# Substitutions in a minibinder against ribosomal protein uS8

The target is small ribosomal subunit protein uS8 from Chlamydia caviae.

Target sequence: MGMTSDTIADLLTRIRNALKAEHLYVDLEHSKMREAIVRILKQHGFLAHYLVKEENRKRTMRIFLQYSNDRRPVIRQLKRVSKPSRRVYVPAAKIPYVFGNMGISVLSTSQGVLDGATARAKNIGGELLCLVW

Starting binder sequence: GKKKKELQEELLKALIPMFFDDEGWDPKSVLELVSDPEAVKNMIEQAERKPGYEEYKKYAEKALEIIKELAKQ

Structure prediction before any mutation:
């Protein structure tokens, strides 16, 4: 069996590897959870854009990567926090500040997938999925 | 000048050779892209840095012109 048990960790690893290789984009299997995370990263300027393709009932996501003017990735680090083997939940008061306020956290909450600042403003905690800076 | 929707359609047409290597892309995600000219500009600038860009230069130049027109809307 070669299936990945942590599809979010796989998403982050594939983005990290594509950035290290200085690729324009990376294609990977779509899911609603992956899209929600990528959308937050795009909204915060860590990714340029993403496209979704449906072909023969299969969905692929093309993620366009973001680099600064000096050709370095805008994403410095991608850290997986909550894992299927060990879930991590935080109340709103304990949502971490990432690299001061230069980075973001991403949470799965009762109101959907939110960045940490939005979740804090709504006074909603949740599962701490990853940190990005 | 041309209407915003018309310019977005022209922008998509210019982007196909560079970023859409086949059909089947979800219309929602495509519309979101052409509705964000700054993202498109950044993607083109990053593509200019890649080997093999020369064959797409004509399409990139057209797309950048359209982006300038959209900024005037």
């Amino acid at each position: 069996m070669g299936m990945t048990s942590d599809t979010i960790a796989d998403l982050l690893t594939r983005i990290r590897n594509a950035l290290k290789a200085e690729h324009l984009y990376v294609d990977l299997e779509h899911s609603k959870m992956r899209e929600a995370i990528v959308r937050i990263l795009k909204q915060h300027g860590f990714l340029a854009h993403y496209l979704v393709k449906e072909e023969n009932r299969k969905r692929t996501m093309r993620i366009f990567l973001q680099y600064s003017n000096d050709r370095r990735p805008v994403i410095r680090q991608l850290k997986r926090v909550s894992k299927p083997s060990r879930r991590v939940y935080v109340p709103a008061a304990k949502i971490p500040y990432v690299f001061g306020n230069m980075g973001i956290s991403v949470l799965s909450t009762s109101q959907g997938v939110l960045d940490g600042a939005t979740a804090r403003a709504k006074n909603i905690g949740g599962e701490l999925l990853c940190l990005v800076w | 000048g041309k209407k915003k929707k018309e310019l977005q359609e022209e922008l998509l047409k210019a982007l196909i050779p560079m970023f859409f290597d086949d059909e089947g892309w979800d219309p929602k995600s495509v519309l979101e892209l052409v509705s964000d000219p700054e993202a498109v500009k950044n993607m083109i600038e990053q593509a200019e840095r890649k080997p093999g860009y020369e064959e797409y230069k004509k399409y990139a130049e057209k797309a950048l012109e359209i982006i300038k027109e959209l900024a005037k809307q």

Every structure and every effect on binding described here comes from computational prediction, not from measurement.

## Candidate 1

Q: Is a binder carrying W25->T and M43->F predicted to be stronger or weaker than the starting design, our first baseline?

A: Much weaker. In the baseline, the binder's loop residue W25 lies against target L51, V52, K53 and R62, while M43 in its third helix meets target F64. The candidate cannot be placed reliably. Threonine may be too small to cover the strand surface, but either substitution could be responsible.

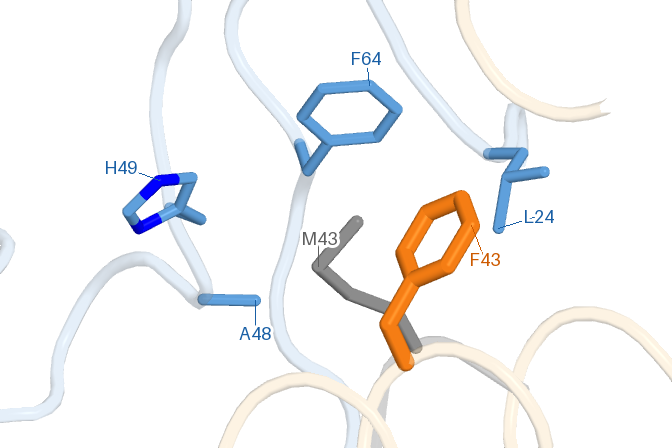
M43->F near target L24, A48, H49 and F64, with the old side chain gray, the new one orange and target residues blue. Dashes in these pictures mark polar contacts in a single prediction; the description keeps to bonds found in a majority of the models.

## Candidate 2

Q: Do W25->G and K50->L leave predicted binding better or worse than the baseline?

A: Far worse. Glycine removes the binder's W25 ring, and leucine lacks the amine with which K50 can hydrogen-bond to the backbone of target E22. No dependable binding arrangement emerges. Losing the ring is the common thread with candidate 1, which suggests that it matters.

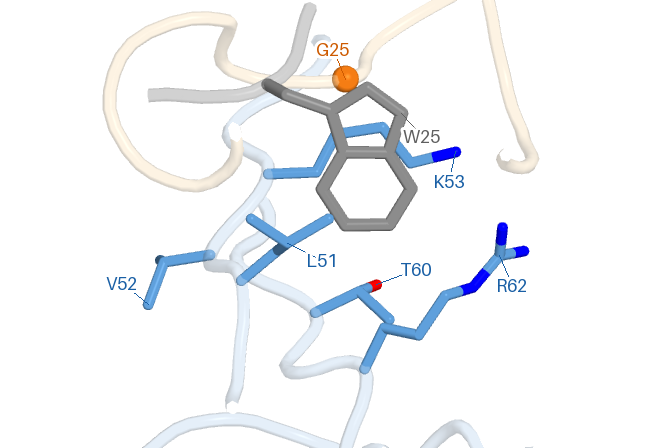
W25->G laid onto the earlier pose, beside target L51, V52, K53 and R62.

## Candidate 3

Q: What is the expected affinity change for Y53->W?

A: None to speak of. Neither ring makes lasting contact with the target from this binder loop position, and the baseline keeps tyrosine.

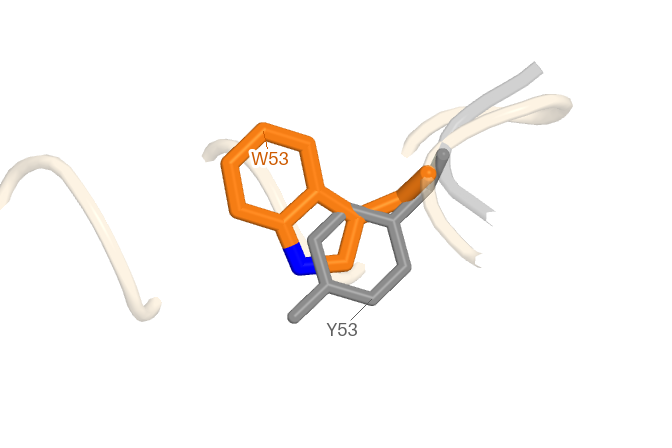
Y53->W, with no target residue near enough to draw.

## Candidate 4

Q: Which better describes the prediction for F20->S with R49->A: a stronger binder or a weaker one?

A: A much weaker one. Binder F20 rests on target L51, and binder R49 lies along target R71 while hydrogen-bonding to the S68 backbone. Shortening both leaves the binder's placement uncertain, perhaps through lost packing.

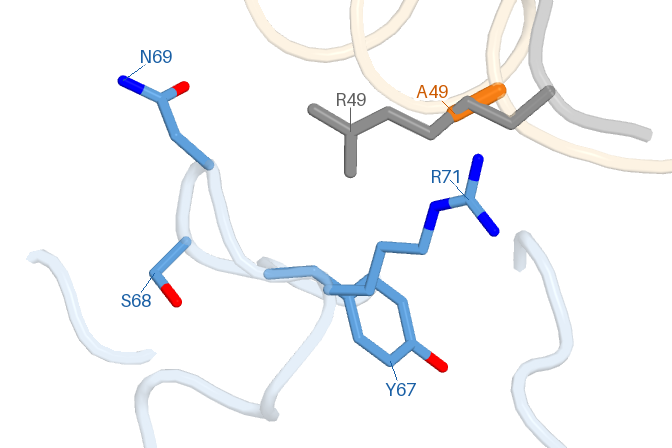
R49->A near target Y67, S68, N69 and R71.

## Candidate 5

Q: Is modelled binding better or worse with E32->P and L33->A?

A: Far worse. In the binder's second helix, E32 forms a salt bridge with target R39, and L33 covers target H49 and L51. The candidate has no convincing fit. Proline removes the charge and may distort the helix, while alanine offers less hydrophobic surface.

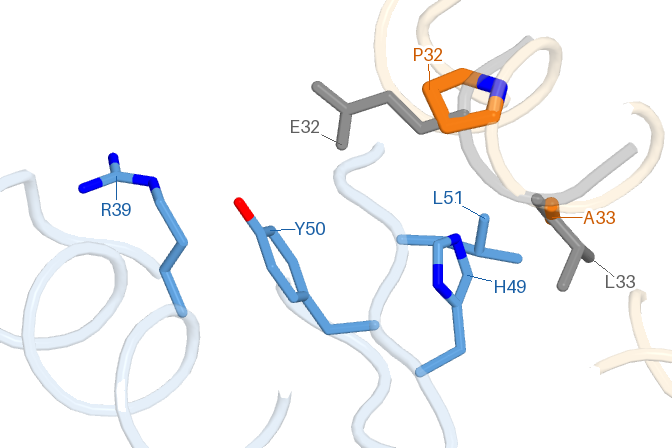
E32->P and L33->A beside target R39, H49, Y50 and L51.

## Candidate 6

Q: How is affinity expected to change with D21->L?

A: It is expected to increase. Binder position 21 trades a salt bridge with target R62 for packing against L51. Binder F20 leaves target L51 and gains a backbone hydrogen bond to R62, while binder K50 gains contact with target L24 and binder F19 loses it. Hydrophobic cover seems worth more here than the charge pair. L21 joins the baseline.

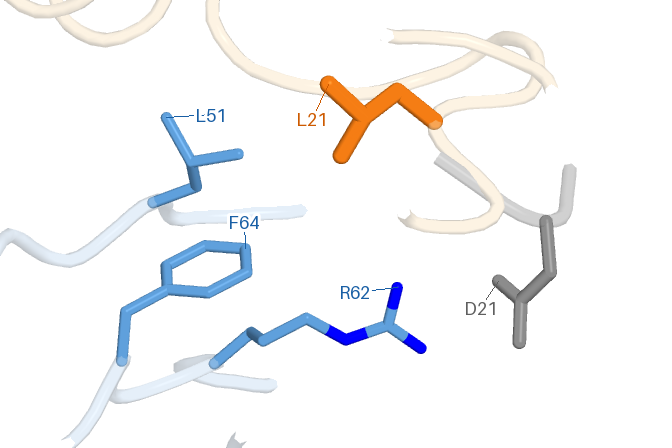
D21->L near target L51, R62 and F64, with the old binder laid onto the new pose.

## Candidate 7

Q: Should M43->L with Q46->E give a stronger or weaker predicted binder?

A: A weaker one. Like methionine, binder L43 touches target A48 and F64. Binder E46 rests against target L24 and Y67 but loses glutamine's hydrogen bonds to the L65 and Y67 backbone. Glutamate cannot donate those bonds, making it the likelier cause.

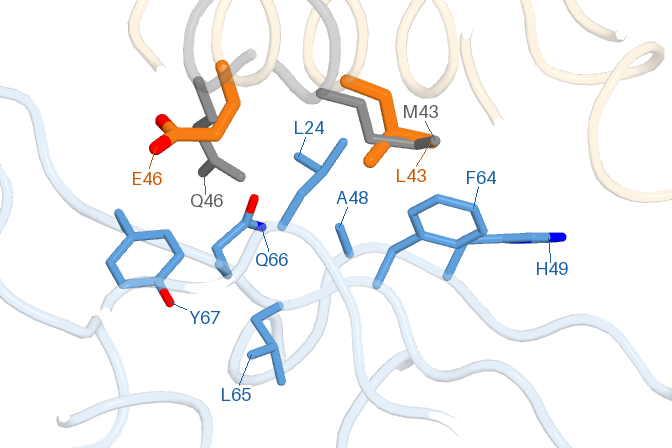
M43->L and Q46->E among target L24, A48, F64, L65, Q66 and Y67.

## Candidate 8

Q: Do W25->F and K50->L make computed binding better or worse?

A: Better. Binder F25 still covers target L51, K53 and R62, though not V52. Binder L50 gives up the hydrogen bond to target E22, keeps L24 and adds Y67. Binder N42 also gains a hydrogen bond to target Q66. Both substitutions carry forward, and because candidate 2 also had L50, glycine looks like the problem there.

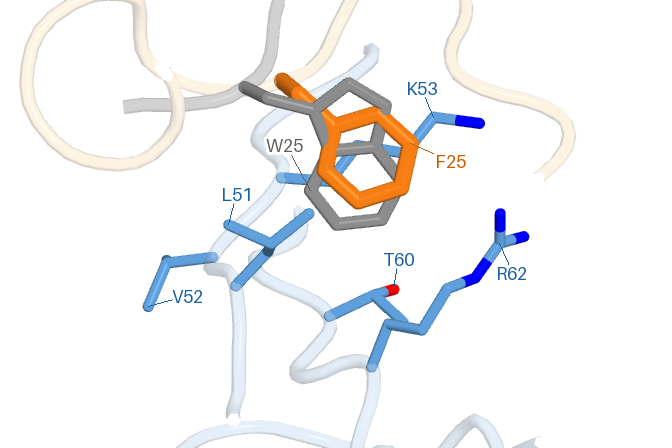
W25->F against target L51, V52, K53 and R62.

## Candidate 9

Q: What affinity change is expected from D22->N with N42->Q?

A: A large decrease. Binder D22 forms a salt bridge with target K53, and binder N42 hydrogen-bonds to target Q66. Their replacements only graze those partners. Although both substitutions are conservative, these polar contacts appear sensitive to charge and reach.

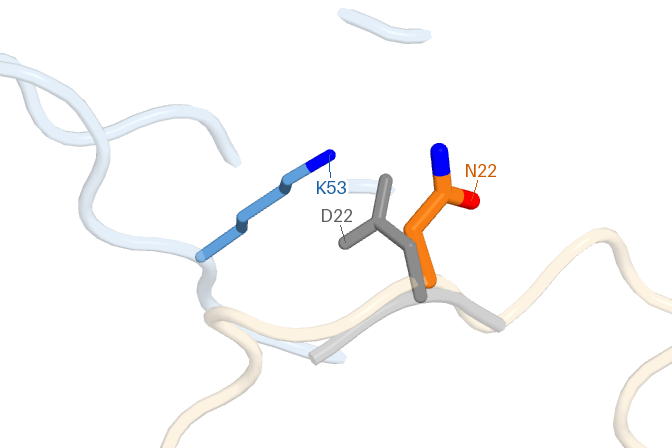
D22->N beside target K53.

## Candidate 10

Q: With M43->A and R49->A, is the binder predicted to be stronger or weaker?

A: Much weaker. In the baseline, binder M43 sits against target H49 and F64, and binder R49 hydrogen-bonds to target N69. With two alanines, no reliable complex is found. A methyl group probably cannot reach those partners, though the two effects cannot be separated.

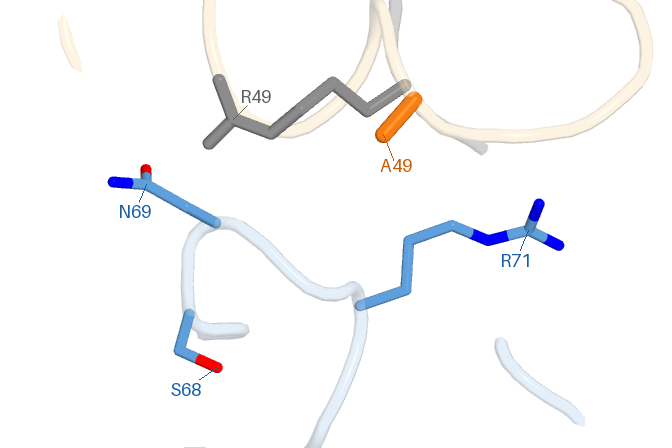
R49->A near target S68, N69 and R71.

## Candidate 11

Q: Do D22->T and Y53->R leave predicted binding better or worse?

A: Far worse. Binder T22 touches target L51 in place of the salt bridge to K53. Binder Y53 by now rests on target L24, a contact arginine does not maintain. Binder F19 also loses its hold on target L24, R62 and F64, suggesting a wider loop rearrangement.

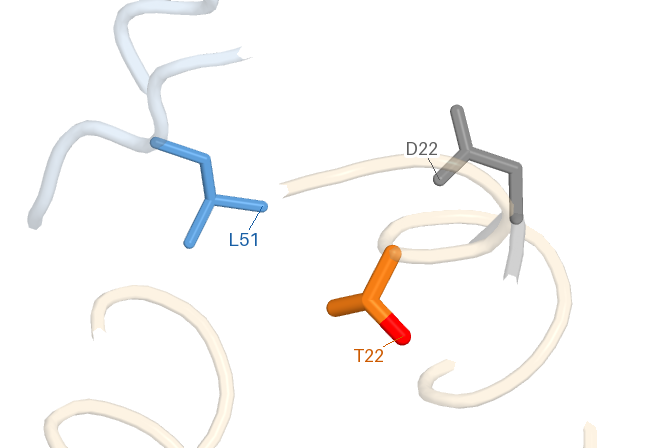
D22->T near target L51, with the old binder laid onto the new pose.

## Candidate 12

Q: What is the expected affinity change for F25->Y with V30->F?

A: A large decrease. Binder Y25 keeps the ring's packing and adds target V52 and a hydrogen bond to R62. Binder position 30 only brushes target L51 with either side chain. The contacts do not explain the loss.

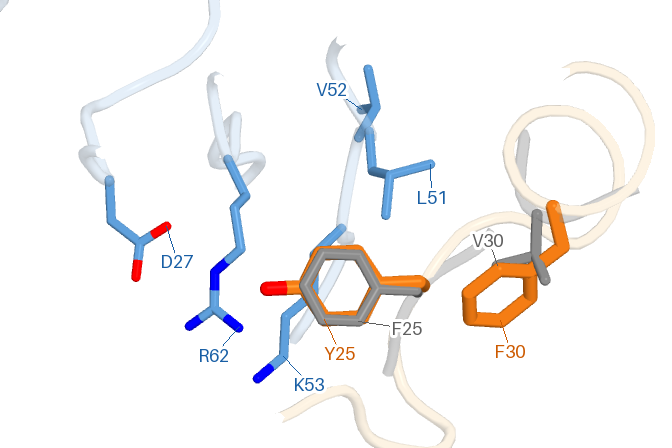
F25->Y and V30->F near target D27, L51, V52, K53 and R62.

## Candidate 13

Q: Which describes the modelled binder with F19->H and R49->S: stronger or weaker?

A: Much weaker. Binder F19 lies against target L24 and F64 and makes a backbone hydrogen bond to R62, whereas histidine merely skims target Y25 and R62. Binder S49 touches target R71 but loses the bond to N69. A more polar ring may suit the hydrophobic patch poorly, though its effect is not isolated.

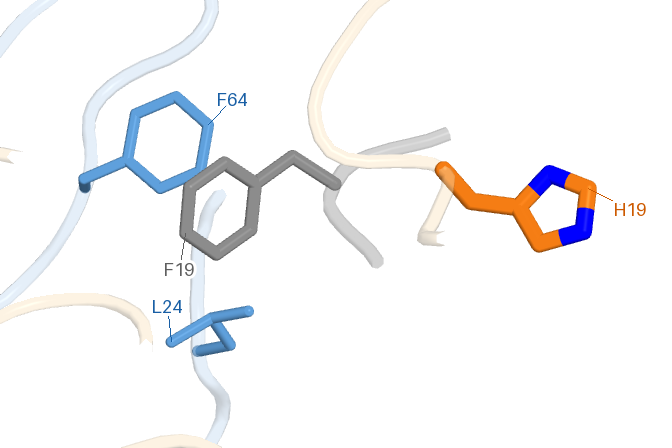
F19->H beside target L24 and F64.

## Candidate 14

Q: Is computed binding better or worse after M43->I and E48->L?

A: Better. Binder I43 keeps target F64 and exchanges H49 for L24 and A48, so its branched side chain may fit this nonpolar patch well. Binder position 48, also in the third helix, has no persistent target contact before or after, but could help indirectly. Both enter the baseline.

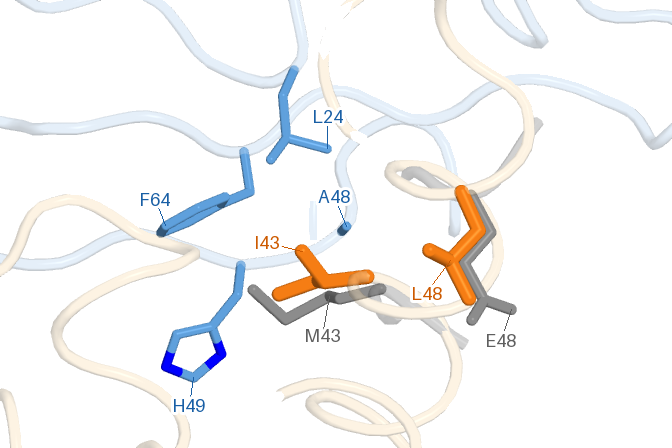
M43->I and E48->L, with target L24, A48, H49 and F64.

## Candidate 15

Q: What happens to expected affinity with L50->K?

A: It decreases. Binder K50 regains the hydrogen bond to the backbone of target E22 but loses leucine's packing on E22 and L24. Salt bridges elsewhere also shift. This lone reversal supports keeping leucine, probably for its hydrophobic contact.

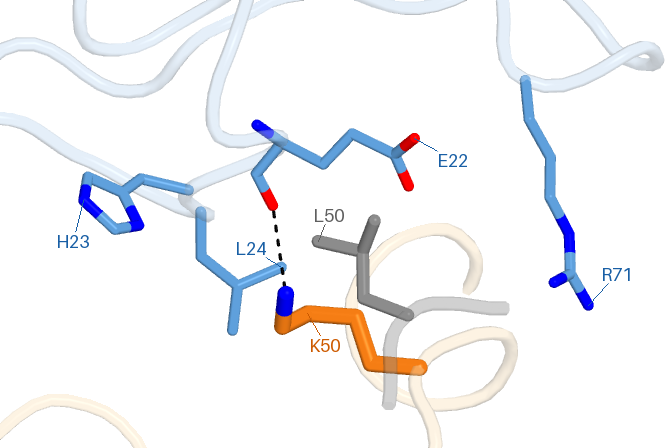
L50->K near target E22, H23, L24 and R71.

## Candidate 16

Q: Are S29->N and R49->K predicted to make a stronger or weaker binder?

A: A weaker one. Binder N29 keeps serine's hydrogen bond to the backbone of target V52 but no longer nestles against L51. Binder K49 gains a bond to the backbone of target S68. The smaller serine may simply fit better beside the strand.

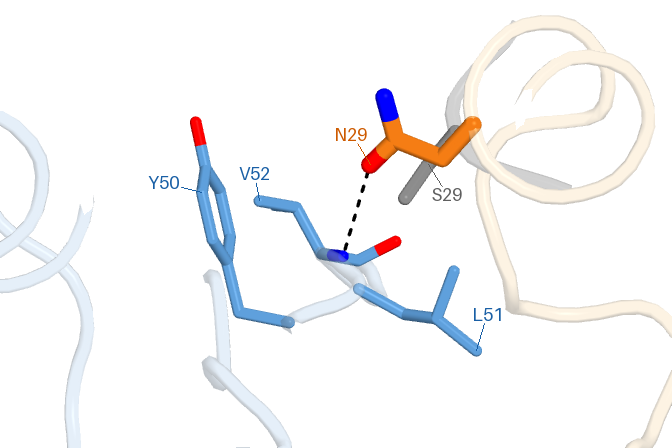
S29->N beside target Y50, L51 and V52.

## Candidate 17

Q: Do F19->G, F20->L and Y53->W leave modelled binding better or worse?

A: Better. Binder G19 gives up packing on target L24 and F64, but binder L20 now covers target F64 instead of Y25, and binder W53 spans target L24 and Y25. Both G19 and L20 retain backbone hydrogen bonds to target R62. Since Y53->W alone is neutral in candidate 3, the substitutions may cooperate by sharing out the same surface. All three carry forward.

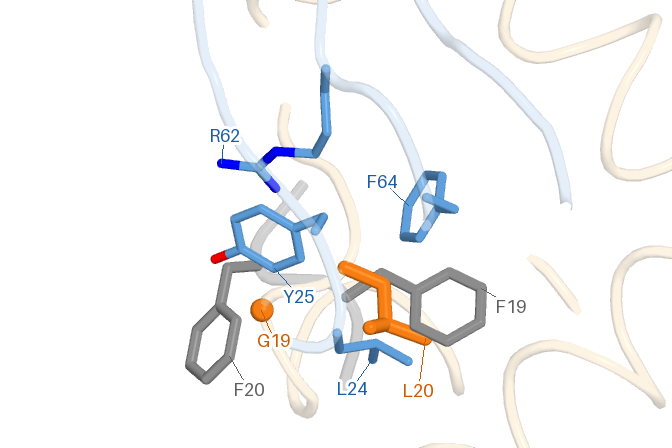
F19->G and F20->L near target L24, Y25, R62 and F64.

## Candidate 18

Q: What affinity change is expected for L20->Y, F25->K and S29->L?

A: A large decrease. In the baseline, these binder positions contact target F64, R62 and the strand from L51 to K53. The candidate finds no trustworthy placement. Losing the binder's ring at 25 echoes candidates 1 and 2, although added bulk at 20 or 29 could also interfere.

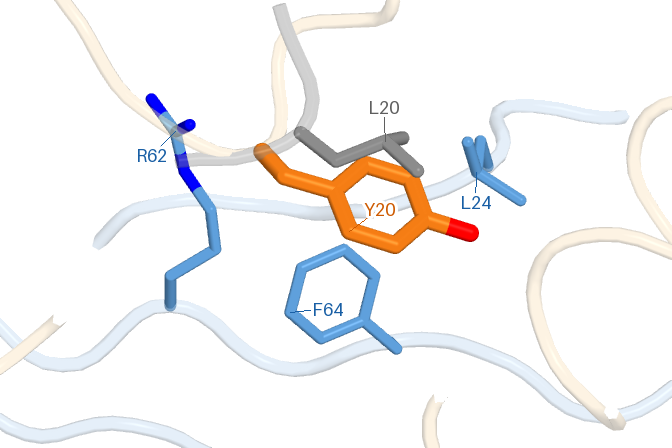
L20->Y near target L24, R62 and F64.

## Candidate 19

Q: Does R49->Q leave predicted binding better or worse?

A: Neither; it looks about equal. Binder R49 now only grazes target S68, N69 and R71. Glutamine hydrogen-bonds to the S68 backbone and leans on R71 without evident benefit, so the baseline keeps arginine.

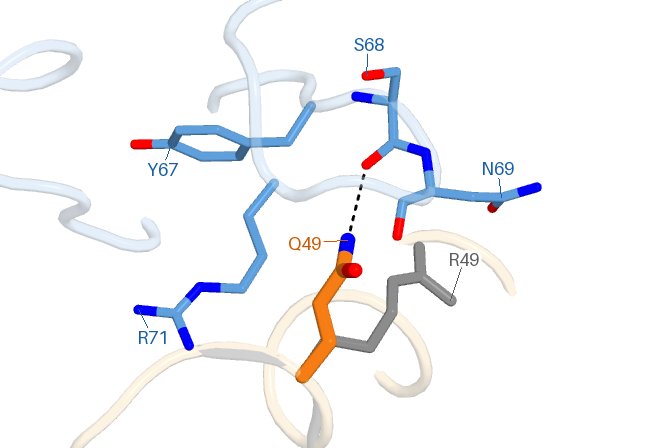
R49->Q near target Y67, S68, N69 and R71.

## What the target wants

The best design is candidate 17, predicted to bind far better than the start. It carries F19->G, F20->L, D21->L, W25->F, M43->I, E48->L, K50->L and Y53->W.

Final binder sequence: GKKKKELQEELLKALIPMGLLDEGFDPKSVLELVSDPEAVKNIIEQALRLPGWEEYKKYAEKALEIIKELAKQ

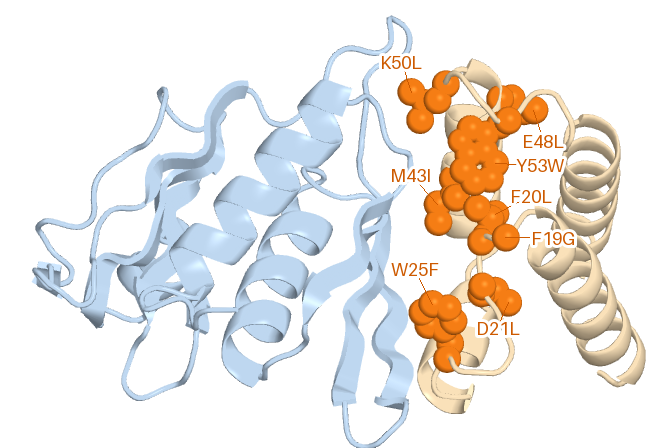
The final complex, with the target pale blue, the binder pale orange and side chains that differ from the start as orange spheres.

The predictions favor hydrophobic cover on two target patches. Binder L21, F25 and L33 gather around target L51, while binder L20, I43, A47, L50 and W53 share target L24, Y25, F64 and Y67. Leucines at binder positions 21 and 50 have the most direct support, since each is tested alone.

The favored designs also keep specific polar contacts. The binder's backbone bonds to target R62 from positions 19 and 20, and to target V52 from position 26. Acidic binder D22 pairs with target K53, and small binder S29 bonds to target V52. The binder's amides N42 and Q46 engage the target loop from L65 to Y67.

The predictions argue against lysine at binder position 50. With less certainty, because these substitutions come in combinations, they also discourage removing the ring at 25, the charge at 22 or the hydrogen-bond donor at 46, enlarging 29, placing proline at 32, and trimming 33 or 43 to alanine.